# A minibinder at the surface of a polymorphic toxin domain

The starting design is a helical minibinder of 90 residues, set against a polymorphic toxin type 50 domain-containing protein from Gammaproteobacteria.

Target sequence: MGDKDRLPVNIYDINQLKPGALDADGEPLKDGGGIAKYKINKGQQNKHIEGTNEYKIASEANLNKSILIVSPDSLLPKLGTGQQVGNTPVGNPGSKERINYGHNIGNYIDPRTGVSTPTTNGIVHYGKNGVHIVPARPSE

Starting binder sequence: MSKKELKEAKKRTFLLLKSILDDNGLGKESDKTIKKVVKILEKFLRQNPGISEEEFAKFIKKLLAENFKGFEPFEQEAEEIMAHIERLFQ

Predicted complex (target, then binder):
């Protein structure tokens, strides 16, 4: 531990090196990370959560929407760690990010067959008023 | 396919596209524009019966970007739209 106190590092390098890390000024990273800036957009997220009105409408129309089975808030710590999808830089409104969470977050539903498959992958949709996570086709 | 089944399949495709647009921050796009896009997709698929899924997905992405500002569908969204519009030809 002694060696880390001697180096000028930027705030994000220290975040990547340690759990509960401090920035270069010795302050907690809670406000410096993307986590504190983004909240779940519940209206959009609910289309992917069983038991909500939004999901019921989609299900009754047979839209085959994917289903998130974990707390959406539990997925916020990984924002910014995935692969950019599309041409908009991750974090800007309209951007998307693919994240492999390493554990089952829900079910991908095949749009043609309706077959349900567990997945560890999600697509984060960034918007002006929050984010939501859509379970995505599993990795091979 | 009966007239009732065709109407329901078109309604389902419309609702899917509206849901996907909402996921992309475009939930207030007009129903008229969405219906126009569904009609264009139907016509294109009818006129190109041998089209590959990859080529149709490229057409879907281009058409959506042209008609809905800021829309960047990803592969899974295009596949969902393809799956539902294809049902109109069953």
């Amino acid at each position: 531990m002694g060696d880390k106190d001697r180096l000028p590092v930027n705030i994000y390098d220290i975040n990547q090196l340690k759990p509960g890390a401090l920035d270069a000024d010795g302050e907690p990273l809670k406000d410096g990370g993307g986590i504190a800036k983004y909240k779940i957009n519940k209206g959009q997220q609910n289309k992917h959560i069983e038991g909500t009105n939004e999901y019921k409408i989609a299900s009754e129309a047979n839209l085959n929407k994917s289903i998130l089975i974990v707390s959406p808030d539990s997925l916020l710590p990984k924002l910014g760690t995935g692969q950019q999808v599309g041409n908009t830089p991750v974090g800007n409104p309209g951007s998307k990010e693919r994240i492999n969470y390493g554990h089952n977050i829900g079910n991908y539903i095949d749009p043609r067959t309706g077959v349900s498959t567990p997945t560890t992958n999600g697509i984060v949709h960034y918007g002006k008023n929050g984010v939501h996570i859509v379970p995505a086709r599993p990795s091979e | 396919m009966s007239k009732k089944e065709l109407k329901e399949a078109k309604k389902r495709t419309f609702l899917l596209l509206k849901s996907i647009l909402d996921d992309n921050g475009l939930g207030k796009e007009s129903d008229k524009t969405i219906k126009k896009v569904v009609k264009i997709l139907e016509k294109f698929l009818r006129q190109n019966p041998g089209i590959s899924e990859e080529e149709f997905a490229k057409f879907i992405k281009k058409l959506l970007a042209e008609n809905f500002k800021g829309f960047e569908p990803f592969e899974q969204e295009a596949e969902e739209i393809m799956a539902h519009i294809e049902r109109l030809f069953q």

All structures and binding outcomes described here come from computation, not experiment.

The binder's first helix lies along target Gln44, Lys47, Leu63 and Lys65. The loop before helix 4 sits by target Val85, Thr88 and Lys96, while helix 4 runs past target Tyr108, Pro111, Arg112 and Arg137. Each variant is compared with the template, meaning the best design so far.

## 1. E72M and E86W

Together, E72M and E86W are predicted to be strongly deleterious. In the template, binder Glu72 hydrogen-bonds to target Thr88 and the Asn87 backbone, and binder Glu86 pairs with target Arg112. Neither replacement offers a carboxylate. The variant cannot be placed reliably on the target, so blaming these polar contacts is only an inference. The template stands.

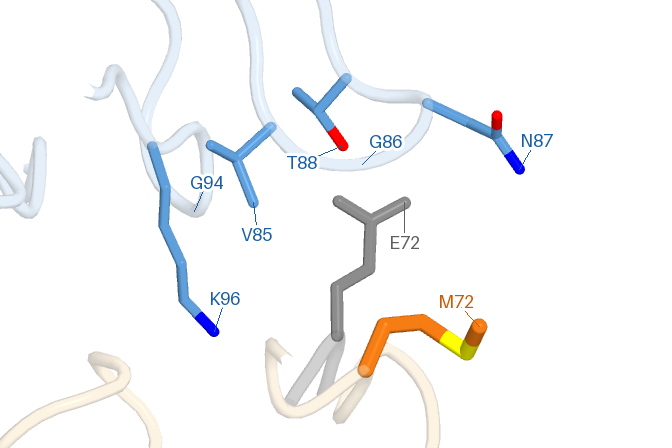
E72M, with the old side chain in gray, the new one in orange, and target residues including Asn87, Thr88 and Lys96 in blue. Throughout, dashed lines are the polar contacts of just the one model drawn; the text counts only contacts that most of the models share.

## 2. Q76D and E86R

The variant with Q76D and E86R is predicted to bind worse. On helix 4, Asp76 gains a salt bridge to target Arg137 but gives up glutamine's packing against target Tyr108 and its hydrogen bond to the Arg137 backbone. Reversing the charge at binder position 86 removes a bridge to target Arg112. The losses apparently outweigh the gains, and neither mutation is kept.

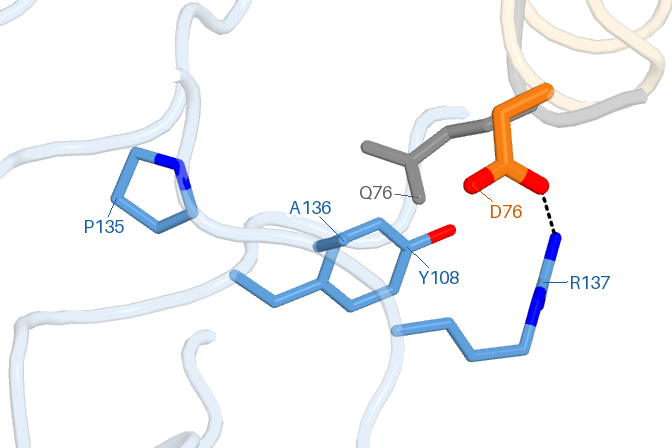
Q76D beside target Tyr108, Pro135, Ala136 and Arg137.

## 3. S19D and F74D

Combining S19D with F74D is predicted to boost binding. In helix 1, Ser19's hydrogen bonds to target Lys47 and Lys65 give way to salt bridges, and Asp19 also rests against target Leu63. In the loop, Phe74's packing with target Val85, Lys96 and Ile123 is exchanged for a salt bridge to Lys96. Carboxylates plausibly suit this lysine-rich surface, although the contributions are not separated here. This variant becomes the template.

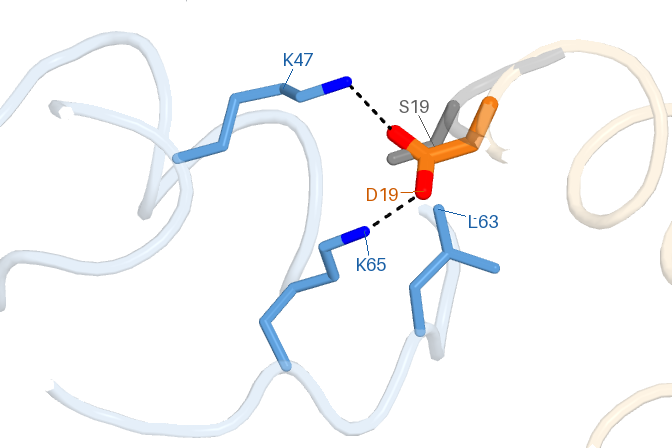
S19D among target Lys47, Leu63 and Lys65.

## 4. Q76M and E80W

Q76M with E80W is computed to be unfavorable. Both helix 4 positions extend their nonpolar contacts, Met76 to target Ile123 and Trp80 to target Leu63. Methionine, however, loses glutamine's hydrogen bond to the backbone of target Arg137. That loss, or the bulk of tryptophan, may cost more than the packing returns. The template is unchanged.

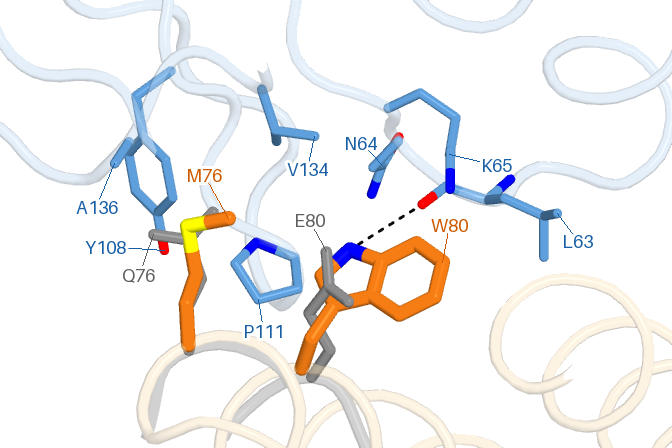
Q76M and E80W near target Leu63, Tyr108, Pro111 and Ala136.

## 5. D19S and A83V

The reversion D19S, paired with A83V, is predicted to be neutral. Binder Ser19 again forms hydrogen bonds with target Lys47 and Lys65, while Val83 on helix 4 meets target Pro111 and Arg112 as alanine does. Binder Glu80 picks up a salt bridge to target Lys65, which may compensate for the missing aspartate. The template keeps Asp19 and Ala83.

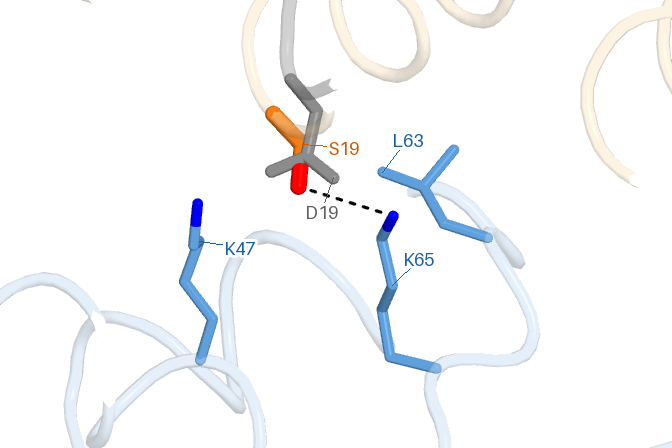
D19S facing target Lys47, Leu63 and Lys65.

## 6. D23L and E80M

Predicted binding is essentially unchanged by D23L and E80M. In helix 1, Asp23 forms salt bridges with target Lys47 and Lys65, whereas Leu23 lies against target Gln44, Lys47 and His132. Binder Met80 preserves the contact with target Pro111. Packing may be able to stand in for charge at position 23, but neither mutation is carried forward.

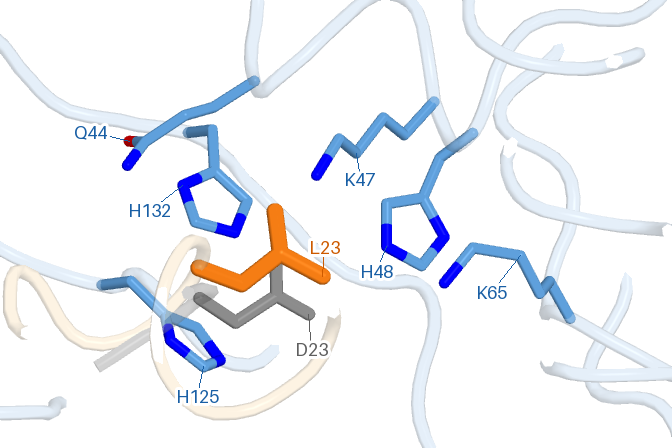
D23L amid target Gln44, Lys47, Lys65 and His132.

## 7. T33K and E80K

With T33K and E80K, the design is expected to be a stronger binder. Position 33, in helix 2, makes no persistent contact with the target before or after, and binder Lys80 leans on target Pro111 just as glutamate does. The contacts do not explain the gain. Both lysines enter the template.

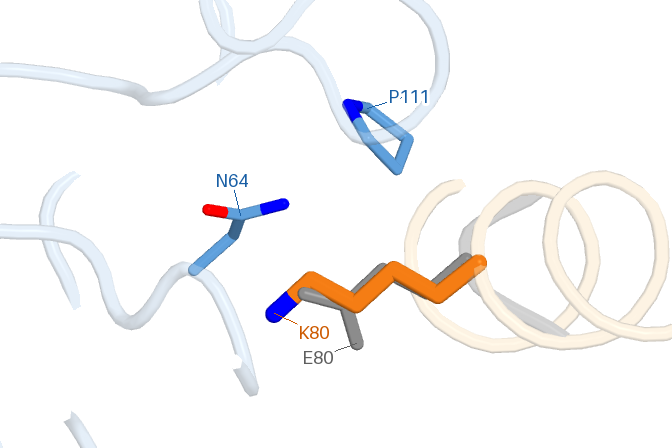
E80K next to target Asn64 and Pro111.

## 8. D74Y and H84F

The pair D74Y and H84F is computed to make little difference. Binder Tyr74 packs against target Val85, Lys96 and Ile123, but the salt bridges to Lys96 from binder positions 74 and 77 disappear. On helix 4, His84 only grazes target Asn62, while Phe84 settles against target Leu63. A gain at one site may be cancelling a loss at the other. The template stays as it is.

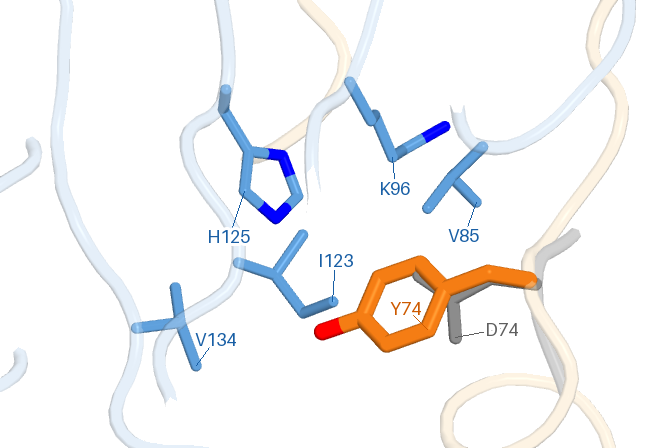
D74Y against target Val85, Lys96 and Ile123.

## 9. D22P and E86F

D22P and E86F are predicted to diminish binding sharply. Binder Asp22 hydrogen-bonds to target Gln44 and pairs with target Lys47; proline instead touches target Gly94. Its binder neighbors Asp23 and Asn24 also lose their links to target lysines, suggesting that proline, which lacks a backbone amide hydrogen, disturbs helix 1. Binder Phe86 meanwhile forfeits the bridge to target Arg112. The variant is set aside.

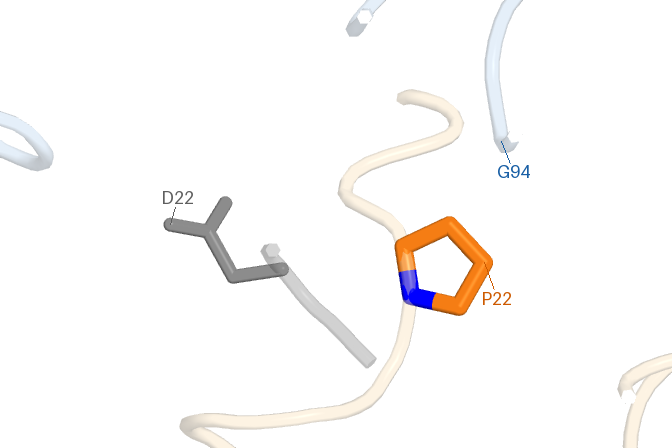
D22P near target Gly94, with the old binder superimposed on the new pose.

## 10. D22L and A83Q

A much weaker binder is expected from D22L and A83Q. Binder Leu22 retains a main-chain hydrogen bond to target Gln44, but loses the side-chain bond to it and the salt bridge to target Lys47. Binder Gln83 still contacts target Pro111 and Arg112, yet binder Glu86 no longer pairs with that arginine, perhaps because glutamine crowds it. Either mutation could be responsible, and both are dropped.

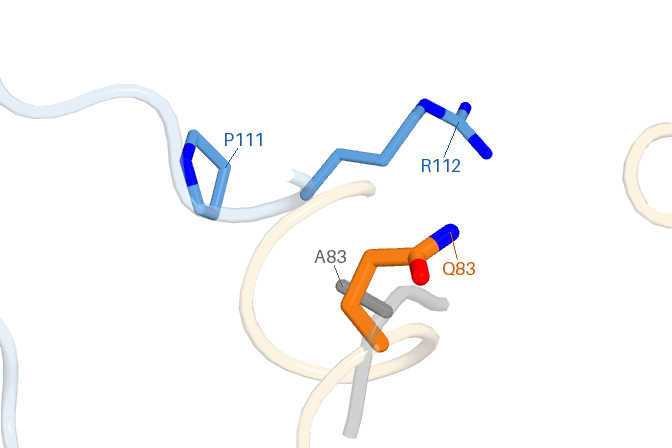
A83Q alongside target Pro111 and Arg112.

## 11. N24L and E79M

N24L plus E79M is computed to be highly unfavorable. In the template, Asn24 of helix 1 hydrogen-bonds to target Lys96, and Glu79 of helix 4 bridges to target Arg112 and Arg137 despite lying near the like charge of target Asp110. Nonpolar side chains cannot supply those bonds, which is a likely cause, although the variant yields no dependable pose to inspect. The template is retained.

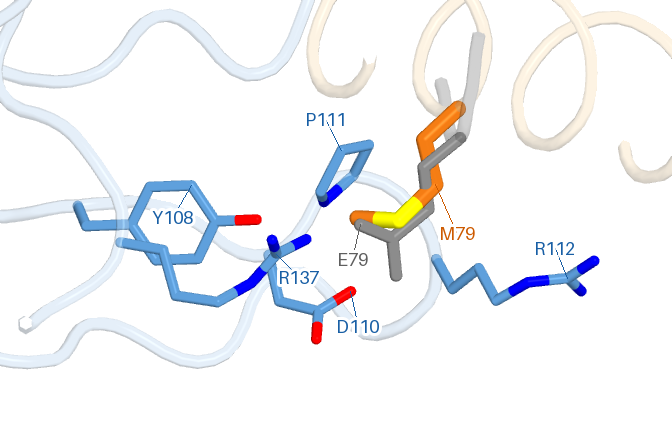
E79M surrounded by target Tyr108, Asp110, Pro111, Arg112 and Arg137.

## 12. F71I and H84F

F71I and H84F together are predicted to be beneficial. Binder Phe84 again replaces a glancing contact with packing against target Leu63, this time with binder Asp74 intact. Loop position 71 has no lasting target contact in either form, though adjacent Glu72 now nestles against target Gly86 and Asn87. Binder Arg12 also gains a hydrogen bond to the backbone of target Asn62. A nonpolar ring on leucine is a reasonable explanation, but the loop may contribute. Both mutations join the template.

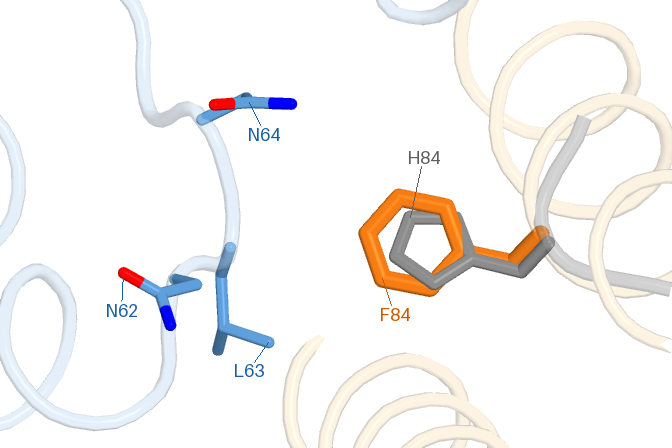
H84F beside target Asn62, Leu63 and Asn64.

## 13. L16M and D23K

The predicted effect of L16M with D23K is neutral. Met16 in helix 1, like leucine, only brushes target Leu63. Binder Lys23 loses aspartate's salt bridges and brings a positive charge near target Lys65, but it packs along target Gln44, Lys47 and His132 and hydrogen-bonds to target His48. These contacts presumably offset the electrostatic cost. Neither mutation is adopted.

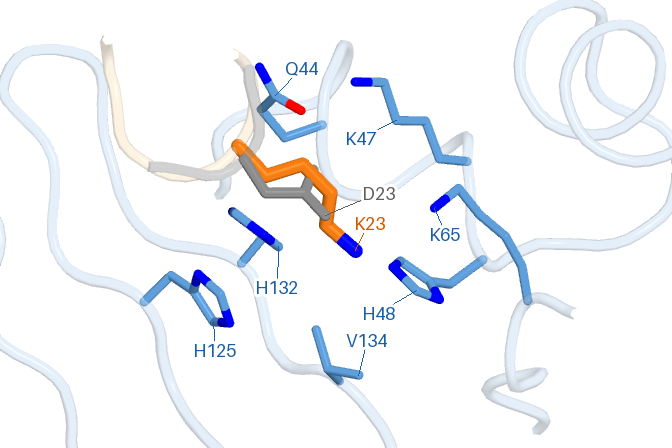
D23K among target Gln44, Lys47, His48, Lys65 and His132.

## 14. R12V and D74W

The variant carrying R12V and D74W is predicted to bind far worse. Arg12 of helix 1 donates hydrogen bonds to the backbone of target Ala61 and Asn62, which a valine side chain cannot do. Binder Trp74 lies against target Lys96 and Ile123 without the salt bridge. Both sites lose polar interactions, and either loss might account for the decline. The template holds.

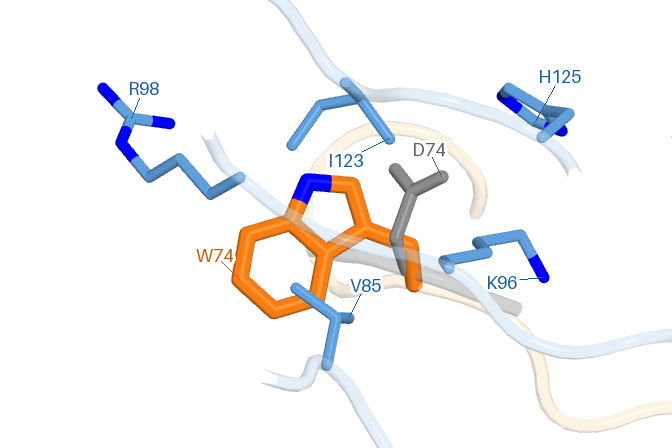
D74W near target Val85, Lys96, Arg98 and Ile123.

## 15. L16F and D74M

L16F and D74M are predicted to be severely deleterious. Binder Phe16 makes fuller contact with target Leu63, but Met74 leaves target Lys96 and only skims target Gly86. Elsewhere, binder Arg12 loses its hydrogen bond to target Asn62, and binder Gln76 its packing with target Tyr108 and Ile123. The missing charge at position 74 is again a suspect, though the larger ring may shift helix 1. Both mutations are discarded.

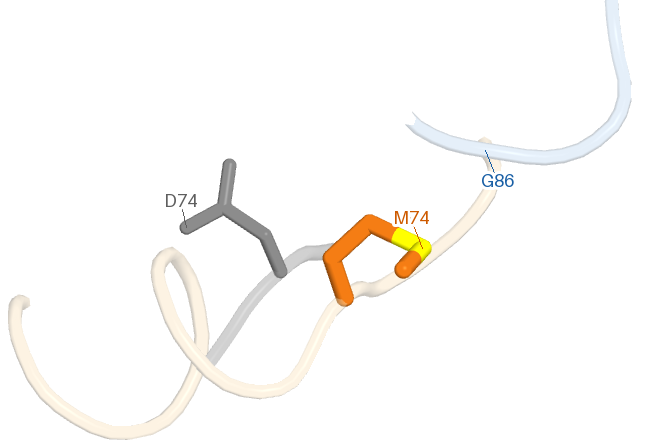
D74M by target Gly86, with the old binder overlaid on the new pose.

## 16. P73K and F84L

Introducing P73K and F84L is predicted to diminish binding greatly. Binder Leu84 fails to maintain phenylalanine's contact with target Leu63, and binder Arg12 loses its hold on target Asn62. Position 73 has only marginal target contact either way, but proline restricts the backbone and may organize the loop between Glu72 and Asp74. The effects cannot be separated, and the template remains.

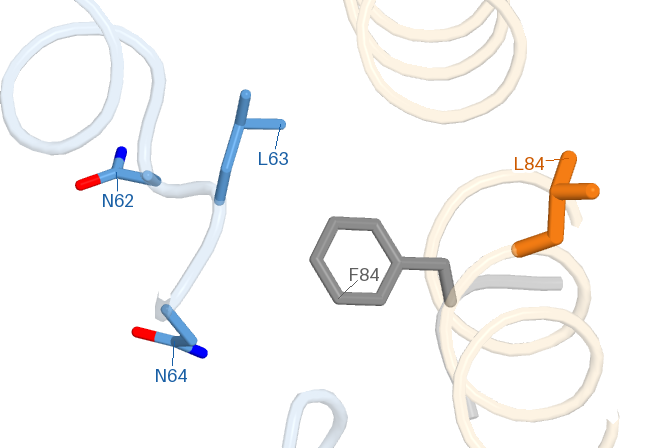
F84L opposite target Asn62, Leu63 and Asn64.

## 17. F59Y and A83V

With F59Y and A83V, the design is predicted to bind about as well as the template. Position 59, in helix 3, has no sustained contact with the target, and binder Val83 keeps alanine's contacts with target Pro111 and Arg112. A modest increase in size again seems tolerated there. Neither mutation is retained.

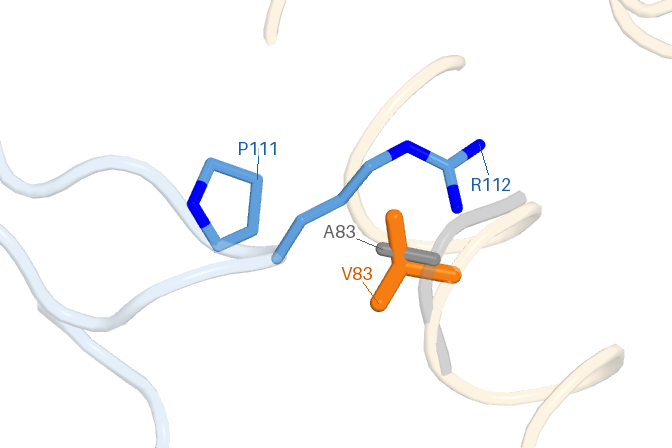
A83V against target Pro111 and Arg112.

## The resulting design and what the target favors

The best design is variant 12, which carries S19D, T33K, F71I, F74D, E80K and H84F. It is predicted to bind far better than the starting design, and its interface is modelled with confidence.

Final binder sequence: MSKKELKEAKKRTFLLLKDILDDNGLGKESDKKIKKVVKILEKFLRQNPGISEEEFAKFIKKLLAENFKGIEPDEQEAEKIMAFIERLFQ

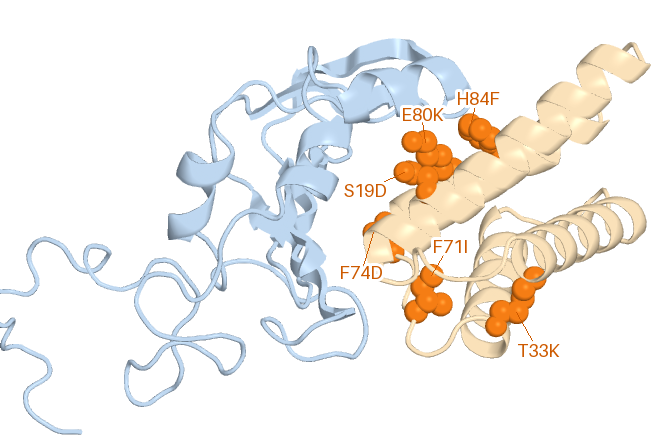
The final complex, with the target in pale blue, the binder in pale orange, and side chains that differ from the start as orange spheres.

The predictions favor a binder that meets the target's lysines and arginines with well-placed carboxylates, although paired mutations make each assignment an inference. Binder Asp22 engages target Gln44 and Lys47, supported by the more replaceable Asp19. Binder Asp74 and Glu77 pair with target Lys96, binder Glu79 with target Arg112 and Arg137, and binder Glu53 and Glu86 with target Arg112.

Around these charges, the models favor hydrogen-bonding side chains at binder Arg12, Asn24, Glu72 and Gln76, phenylalanine at 84 against target Leu63, and a small residue at 83 against target Pro111. Acidity is not needed everywhere: binder position 23 tolerates leucine or lysine, and the best design has lysine at 80.

The predictions argue against proline at binder position 22, against removing Pro73 and Phe84 together, and against giving up the acid at 86. Above all, they discourage trading polar contacts at binder positions 12, 22, 24, 72, 74, 76 and 79 for hydrophobic side chains, even where the replacement finds something to pack against.